Biochemist: The target is an alpha/beta domain hydrolase from Lachnospiraceae, possibly one domain of the full protein: MSKTGELFKALCAVEDKKRDKNLQEPKEVKKITNIPYAFKDKYNLLDVYYPEKTEGVLPVIVNIHGGGYVYGTKEVYIHYGMFLAMQGFAVVNFNYHLAPKYKFPVQLGEINQVLKWIENEHEKFKLDIENIFLVGDSAGAQLTSHYCTIYSNPEFSKMYDFVLPRKLNIRGIALNCGMYDITEQAIMKNEEEKQPIDMNDLLQDYLGKDRECLQDKLNVNKYITDQFPPAFVMTSWYDFLKEKAKPMYELLKKRGVVTEYKLYGHEGEKHMGHVFHVNMNLEEAKKCNLDEIEFFKKLIYKL

The starting design is a 66-residue minibinder: DRDFFLDDREEFLNDDGRPIYVFDVRDDDGNHYLFVYYDGDFYYRDDDGNRFYADDDADDFLRRFI

Co-folded model of the target and the binder:
Amino acid sequence: MSKTGELFKALCAVEDKKRDKNLQEPKEVKKITNIPYAFKDKYNLLDVYYPEKTEGVLPVIVNIHGGGYVYGTKEVYIHYGMFLAMQGFAVVNFNYHLAPKYKFPVQLGEINQVLKWIENEHEKFKLDIENIFLVGDSAGAQLTSHYCTIYSNPEFSKMYDFVLPRKLNIRGIALNCGMYDITEQAIMKNEEEKQPIDMNDLLQDYLGKDRECLQDKLNVNKYITDQFPPAFVMTSWYDFLKEKAKPMYELLKKRGVVTEYKLYGHEGEKHMGHVFHVNMNLEEAKKCNLDEIEFFKKLIYKL
Amino acid sequence: DRDFFLDDREEFLNDDGRPIYVFDVRDDDGNHYLFVYYDGDFYYRDDDGNRFYADDDADDFLRRFI
């Protein structure tokens, strides 16, 4: 693991522990925990969160966690996931294997395996496979948009050894505080603009020494079509990735994707930082998450 | 003169067994700082996610806890 990866992992672990230390799990949400979704090892686990007082089949939110590809677990996102479940969704929250031990495209394949698990188990778990939504933050937003491009474009999907789900419908997504273009050309441009986090080191951890050979598979922007799911794209005033959100929104719009963009916070509001929406101590986080829920509900009722 | 207070210290080990320390530090004004010690150097990150070396006062204070 790079020096940047080691520092990033340690900082995120302390920040996330500090963020959540005074939070309690709401009694209004039921959990089924540690369900295997694949068999690489005992790390391939997911949880499902349900609102306590909901009947029948629920629309689904799948959470694709952030952490620079080197950090994160489903447990880091418990309070966030339970808040989303209180809004009338079944929430699937899962572990994917981390870089550098497991490199691209392992994480994308594990997203596919979670969706295949949903497709196979939806009756038992009362999941509405016509109304699947994905949320992803930071590196998870990149993984979400990357997977959705594979899912929605046959020319791109044939570059991967994924057997895609055939019976479910990804109705919409939320892309939260993300970085999206991870090609060498984009990374060279970012280095000229001087980033506060050395993204080249994290991408070296994720992609490995063969990353130059991977560029066609990483060229997500080339393969986005109007079949890409409707997308809510957000950032915040003090997000170090702030400048990545609007270009992504404009690309989606140019390709004919149904999309919304929102910048949260104002100058001086320093708590409005990277992935503030995961911090359930913040009323602004709840407002952001409710805006995304409203976006998803509009997509459901258009049927 | 700024006085510093150590609120918390957490230790991590990387795959090579090298320690990484994360310090939660508070100043006289109640401002909080996260500092990371790795391989002889201190790094800190403000709320904006910027990466800096610790200043001389914080570095001197924190080395007592290594």
């Amino acid at each position: 693991m790079s020096k940047t990866g080691e520092l990033f992992k340690a900082l995120c672990a302390v920040e996330d522990k500090k963020r959540d230390k005074n939070l309690q799990e709401p009694k209004e949400v039921k959990k089924i925990t540690n369900i295997p979704y694949a068999f690489k090892d005992k790390y391939n686990l997911l949880d499902v969160y349900y609102p306590e007082k909901t009947e029948g089949v629920l629309p689904v939110i799948v959470n694709i966690h952030g952490g620079g590809y080197v950090y994160g677990t489903k447990e880091v996102y418990i309070h966030y996931g339970m808040f989303l479940a209180m809004q009338g969704f079944a929430v699937v929250n899962f572990n994917y294997h981390l870089a550098p031990k497991y490199k691209f495209p392992v994480q994308l394949g594990e997203i596919n395996q979670v969706l295949k698990w949903i497709e196979n188990e939806h009756e038992k778990f009362k999941l509405d496979i016509e109304n699947i939504f994905l949320v992803g933050d930071s590196a998870g937003a990149q993984l979400t948009s990357h997977y959705c491009t594979i899912y929605s474009n046959p020319e791109f999907s044939k570059m991967y050894d994924f057997v895609l789900p055939r019976k479910l419908n990804i109705r919409g997504i939320a892309l939260n505080c993300g970085m999206y273009d991870i090609t060498e050309q984009a990374i060279m441009k970012n280095e000229e603009e001087k980033q506060p986090i050395d993204m080249n080191d994290l991408l070296q951890d994720y992609l490995g020494k063969d990353r130059e050979c991977l560029q066609d598979k990483l060229n997500v922007n080339k393969y986005i079509t109007d079949q890409f799911p409707p997308a809510f794209v957000m950032t915040s005033w003090y997000d170090f990735l702030k400048e990545k959100a609007k270009p992504m929104y404009e690309l989606l719009k140019k390709r004919g994707v149904v999309t919304e963009y929102k910048l949260y916070g104002h100058e001086g509001e320093k708590h409005m930082g990277h992935v503030f929406h995961v911090n359930m101590n913040l009323e602004e986080a709840k407002k952001c998450n409710l805006d995304e829920i409203e976006f998803f509900k509009k997509l459901i009722y258009k049927l | 003169d700024r006085d510093f207070f150590l609120d918390d210290r957490e230790e991590f080990l990387n795959d090579d067994g090298r320690p990484i320390y994360v310090f939660d530090v508070r100043d006289d004004d109640g401002n909080h700082y996260l500092f990371v010690y790795y391989d002889g150097d201190f790094y800190y990150r403000d709320d904006d996610g910027n990466r800096f070396y610790a200043d001389d006062d914080a570095d001197d204070f924190l080395r007592r806890f290594i």

Where do they meet?

Structural biologist: The binder's strands lie across the target's N-terminal helical stretch, covering its nonpolar L7, A10, L11 and V14, with charged residues along the edges. All structures and outcomes here are computed predictions, with no binding measurements behind them.

Biochemist: The first trial is R51H. In strand 5, the binder's R51 only grazes target T4 and P196. What happens?

Structural biologist: Predicted binding is essentially unchanged. The histidine rests against target L7, but binder F12 loses contact with target A10, perhaps offsetting the gain. The starting design remains the running best.

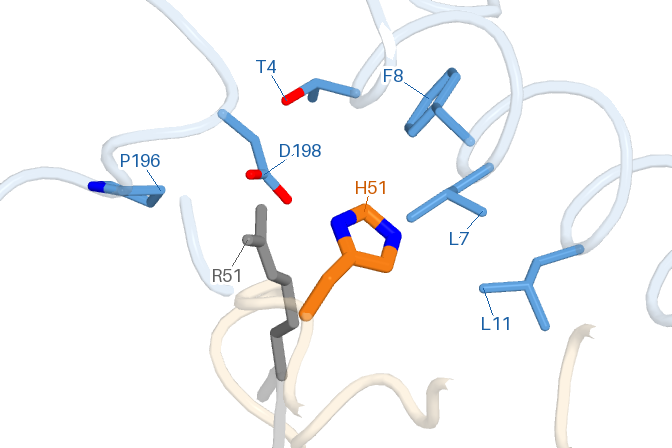
R51H near target L7, T4 and P196, with the old side chain gray, the new one orange and target residues blue. In every panel, a dashed line is a polar contact in that particular model; only those that persist from model to model count as bonds in the text.

Biochemist: What about I20A? That strand 2 isoleucine leans on target E6.

Structural biologist: It is a far poorer predicted binder, with no reliable placement on the target. Alanine probably leaves too little bulk against the nonpolar stem of the glutamate.

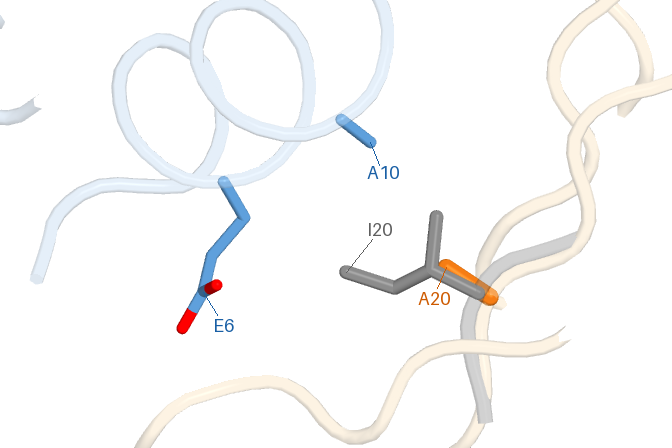
I20A laid onto the earlier design's pose, with target E6 and A10.

Biochemist: Binder N14, in strand 1, also touches target E6. How does N14Y fare?

Structural biologist: Predicted affinity decreases sharply, and the binder's position becomes uncertain. A large aromatic ring may not fit beside the start of the helix.

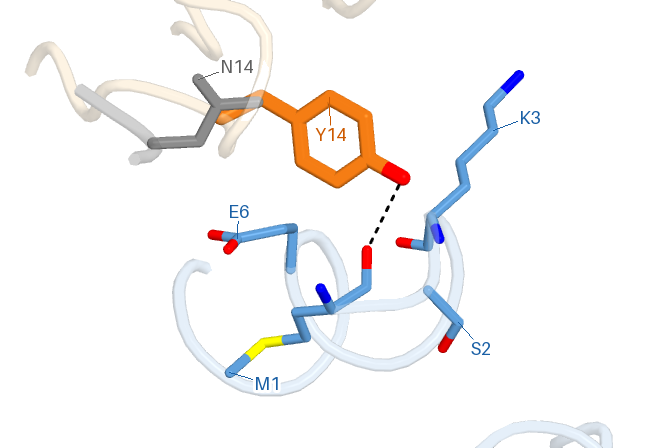
N14Y with target M1, S2, K3 and E6.

Biochemist: And I20T/L34F? I20 meets target E6, while L34, in strand 3, lies against target E15.

Structural biologist: The pair scores far below the running best and has no dependable pose. Threonine, like alanine, removes nonpolar bulk at 20, and phenylalanine might crowd the helix, but their effects cannot be separated.

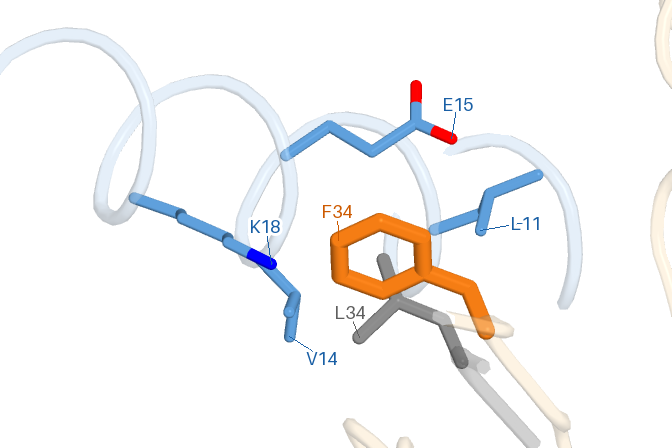
L34F with target L11, V14, E15 and K18.

Biochemist: What does N14F do in place of that asparagine next to target E6?

Structural biologist: Predicted binding is reduced, though less severely than with tyrosine, and again the placement is unreliable. Both rings do poorly, which suggests that bulk matters beyond tyrosine's hydroxyl.

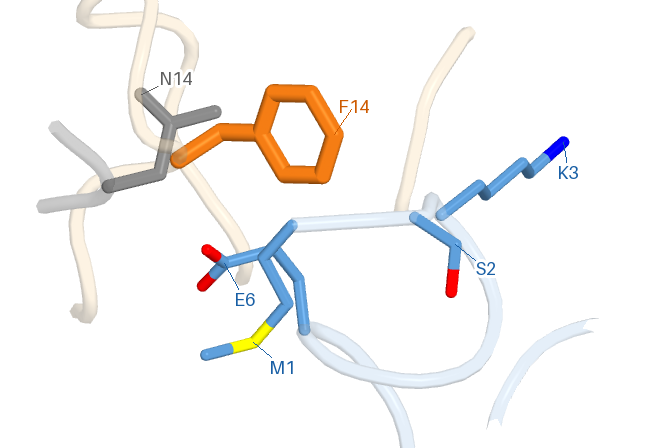
N14F with target M1, S2, K3 and E6.

Biochemist: Next is F12Y. This strand 1 ring covers target A10, A13 and V14.

Structural biologist: Predicted binding is weaker, and no convincing complex emerges. That patch is nonpolar, so the added hydroxyl may have to shed water without finding a hydrogen-bond partner.

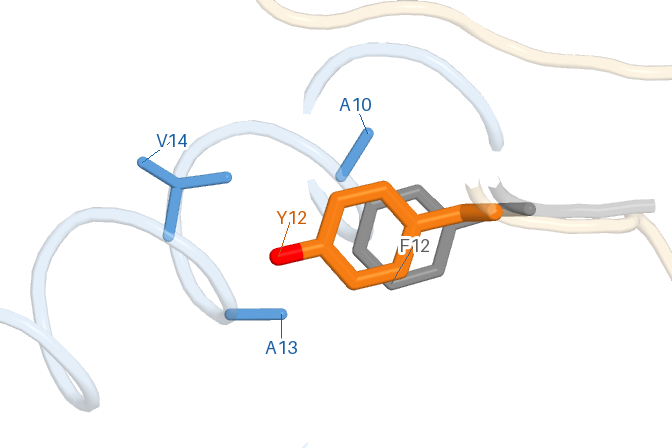
F12Y with target A10, A13 and V14.

Biochemist: How about N14S, at the same contact with target E6?

Structural biologist: Predicted binding is improved, making this the running best. Serine keeps the contact, and neighbouring binder D15 now touches target M1 and forms a backbone hydrogen bond with E6, despite their like charges. A smaller residue plausibly lets this loop settle closer, consistent with the trouble the rings cause.

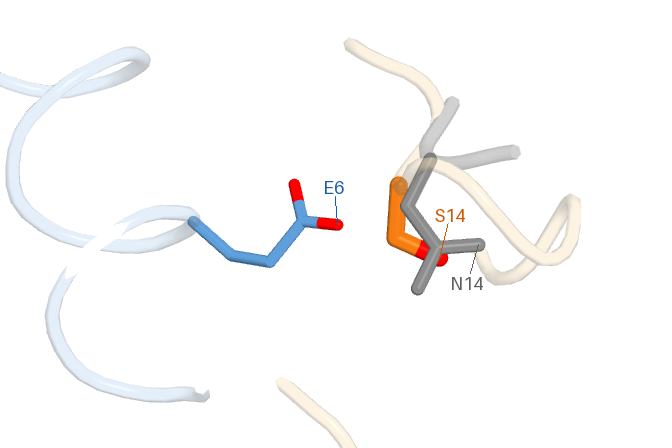
N14S beside target E6.

Biochemist: On that background comes R45K. In strand 4, the arginine lies on target L11 and forms a salt bridge with E15.

Structural biologist: It scores about level with the running best and is not kept. Lysine retains the salt bridge but loses the L11 contact, so it seems an adequate substitute here.

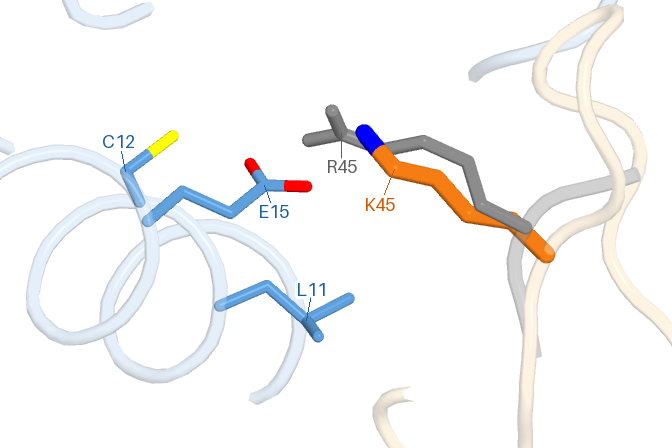
R45K with target L11, C12 and E15.

Biochemist: What of G49A, where a loop glycine just brushes target P196?

Structural biologist: Predicted affinity increases, and the mutation is carried forward. Alanine lightly touches target P196 and I197, while binder D15 gains a salt bridge with target K9. The methyl group may steady the loop, though such faint local contacts hardly explain the result.

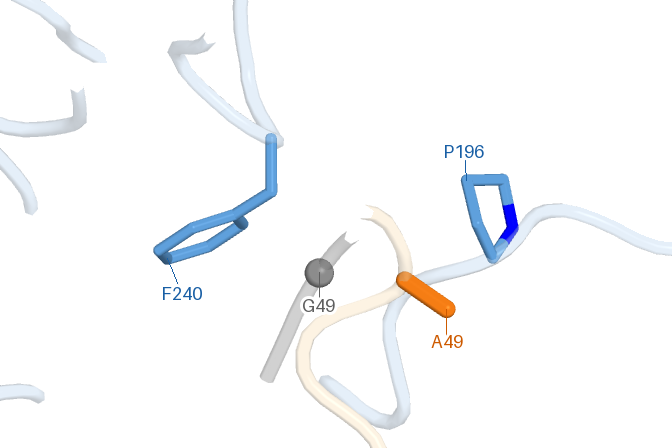
G49A with target P196 and F240.

Biochemist: Now R45K/D48E. R45 contacts target L11 and E15, and the loop residue D48 skims target F240.

Structural biologist: This is a better predicted binder, so both mutations join the running best. K45 rests on target L11 without the E15 salt bridge, and E48 grazes Y238 and F240. Glutamate's longer reach may help, but D48E is never tried alone, and the earlier neutral R45K result comes from a design lacking G49A.

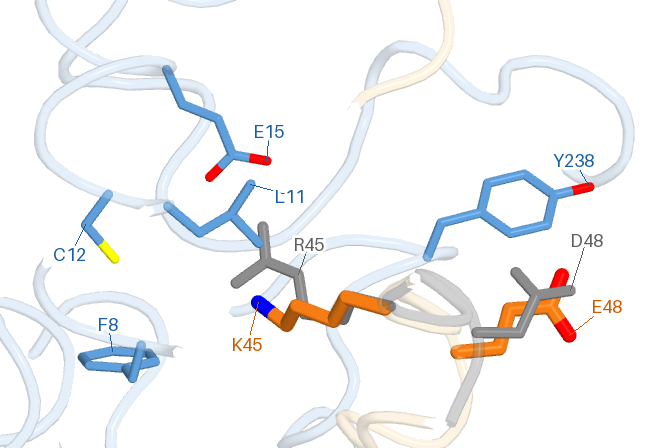
R45K/D48E with target F8, L11, E15 and Y238.

Biochemist: And Y21I? That strand 2 tyrosine has no consistent contact with the target.

Structural biologist: Predicted binding hardly moves, and the running best stands. Isoleucine makes no lasting contact either, although binder F52 picks up target I197. The position probably points away from the interface.

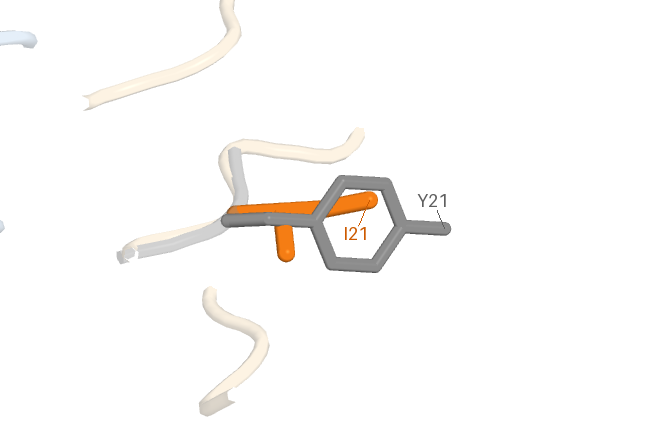
Y21I, with no target residue close enough to be drawn.

Biochemist: Further along strand 2, binder D24 forms a salt bridge with target K18. What does D24A do?

Structural biologist: Predicted affinity decreases. Alanine has no stable contact, and binder R51 also lets go of target I197 and D198. The charge pair may help hold the whole sheet in position.

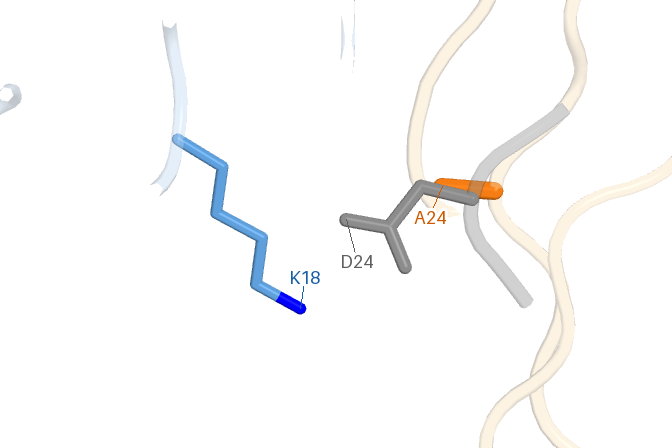
D24A with target K18.

Biochemist: Consider D15E/D47L, both in loops. D15 touches target M1 and has the backbone hydrogen bond to E6, while D47 sits near the like-charged target E15.

Structural biologist: Predicted binding is much weaker. The binder's new glutamate keeps those contacts, adds a hydrogen bond to the M1 backbone and reaches target P100. L47 only brushes target E15. Elsewhere, binder R51 loses target D198, and binder F52 loses target F8. Strand 5 may be displaced, but this trial cannot say by which mutation.

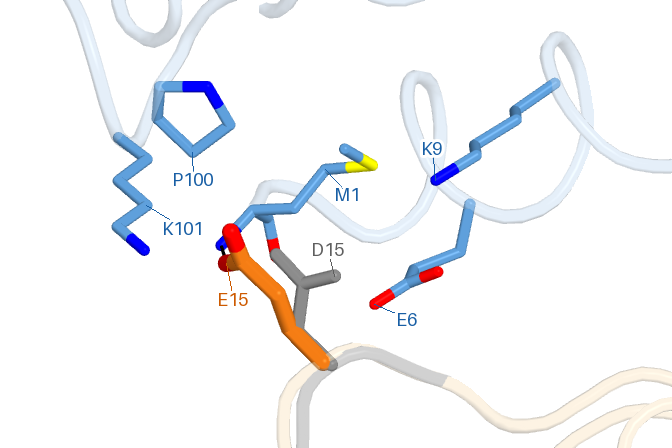
D15E with target M1, E6, K9 and P100.

Biochemist: Then what about D47L alone, replacing the aspartate near target E15?

Structural biologist: It also scores far below the running best. Leucine finds no steady partner, binder R51 loses target I197 and D198, and binder F52 loses target L7. Removing an apparent repulsion might be expected to help, but the aspartate may shape the turn leading into strand 5. D47L could therefore account for the previous drop, leaving the effect of D15E unknown.

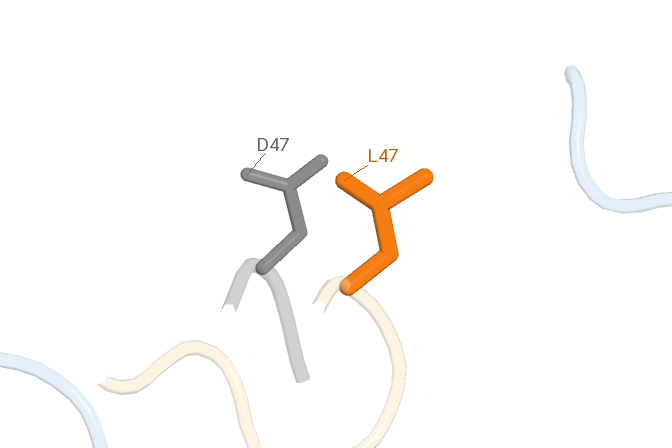
D47L, with no target residue close enough to be drawn.

Biochemist: Which design comes out best overall?

Structural biologist: The one carrying N14S/R45K/D48E/G49A, a far better predicted binder than the start, with a confidently modelled interface: DRDFFLDDREEFLSDDGRPIYVFDVRDDDGNHYLFVYYDGDFYYKDDEANRFYADDDADDFLRRFI

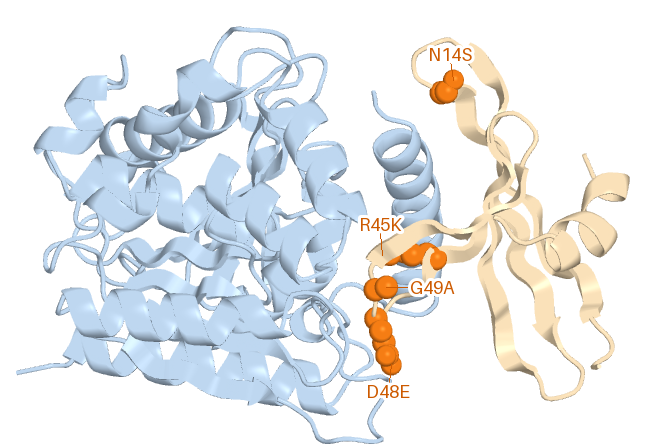
The final complex, with the target pale blue, the binder pale orange and the side chains that differ from the start as orange spheres.

Biochemist: So what does this target want from a binder?

Structural biologist: The predictions favor nonpolar cover for its helix. Binder F12 and V22 lie over target A10 and V14, while L34, V36, Y38, Y43 and F52 cover the face bearing L7 and L11. Near target E6, they favor isoleucine at binder position 20 and a small serine at 14, with D15 making its backbone hydrogen bond.

At the edge, binder E10 and D24 supply acids for target K17 and K18, though only D24 is tested by mutation. Binder residues 50 to 52 extend the interface to target P196, I197, D198 and F240. Leading into them, the predictions favor aspartate at 47, alanine at 49, and lysine at 45 together with glutamate at 48.

They argue against aromatic rings at 14, a hydroxyl on the ring at 12, alanine at 20 or 24, and leucine at 47, even though the aspartate there sits beside a like charge.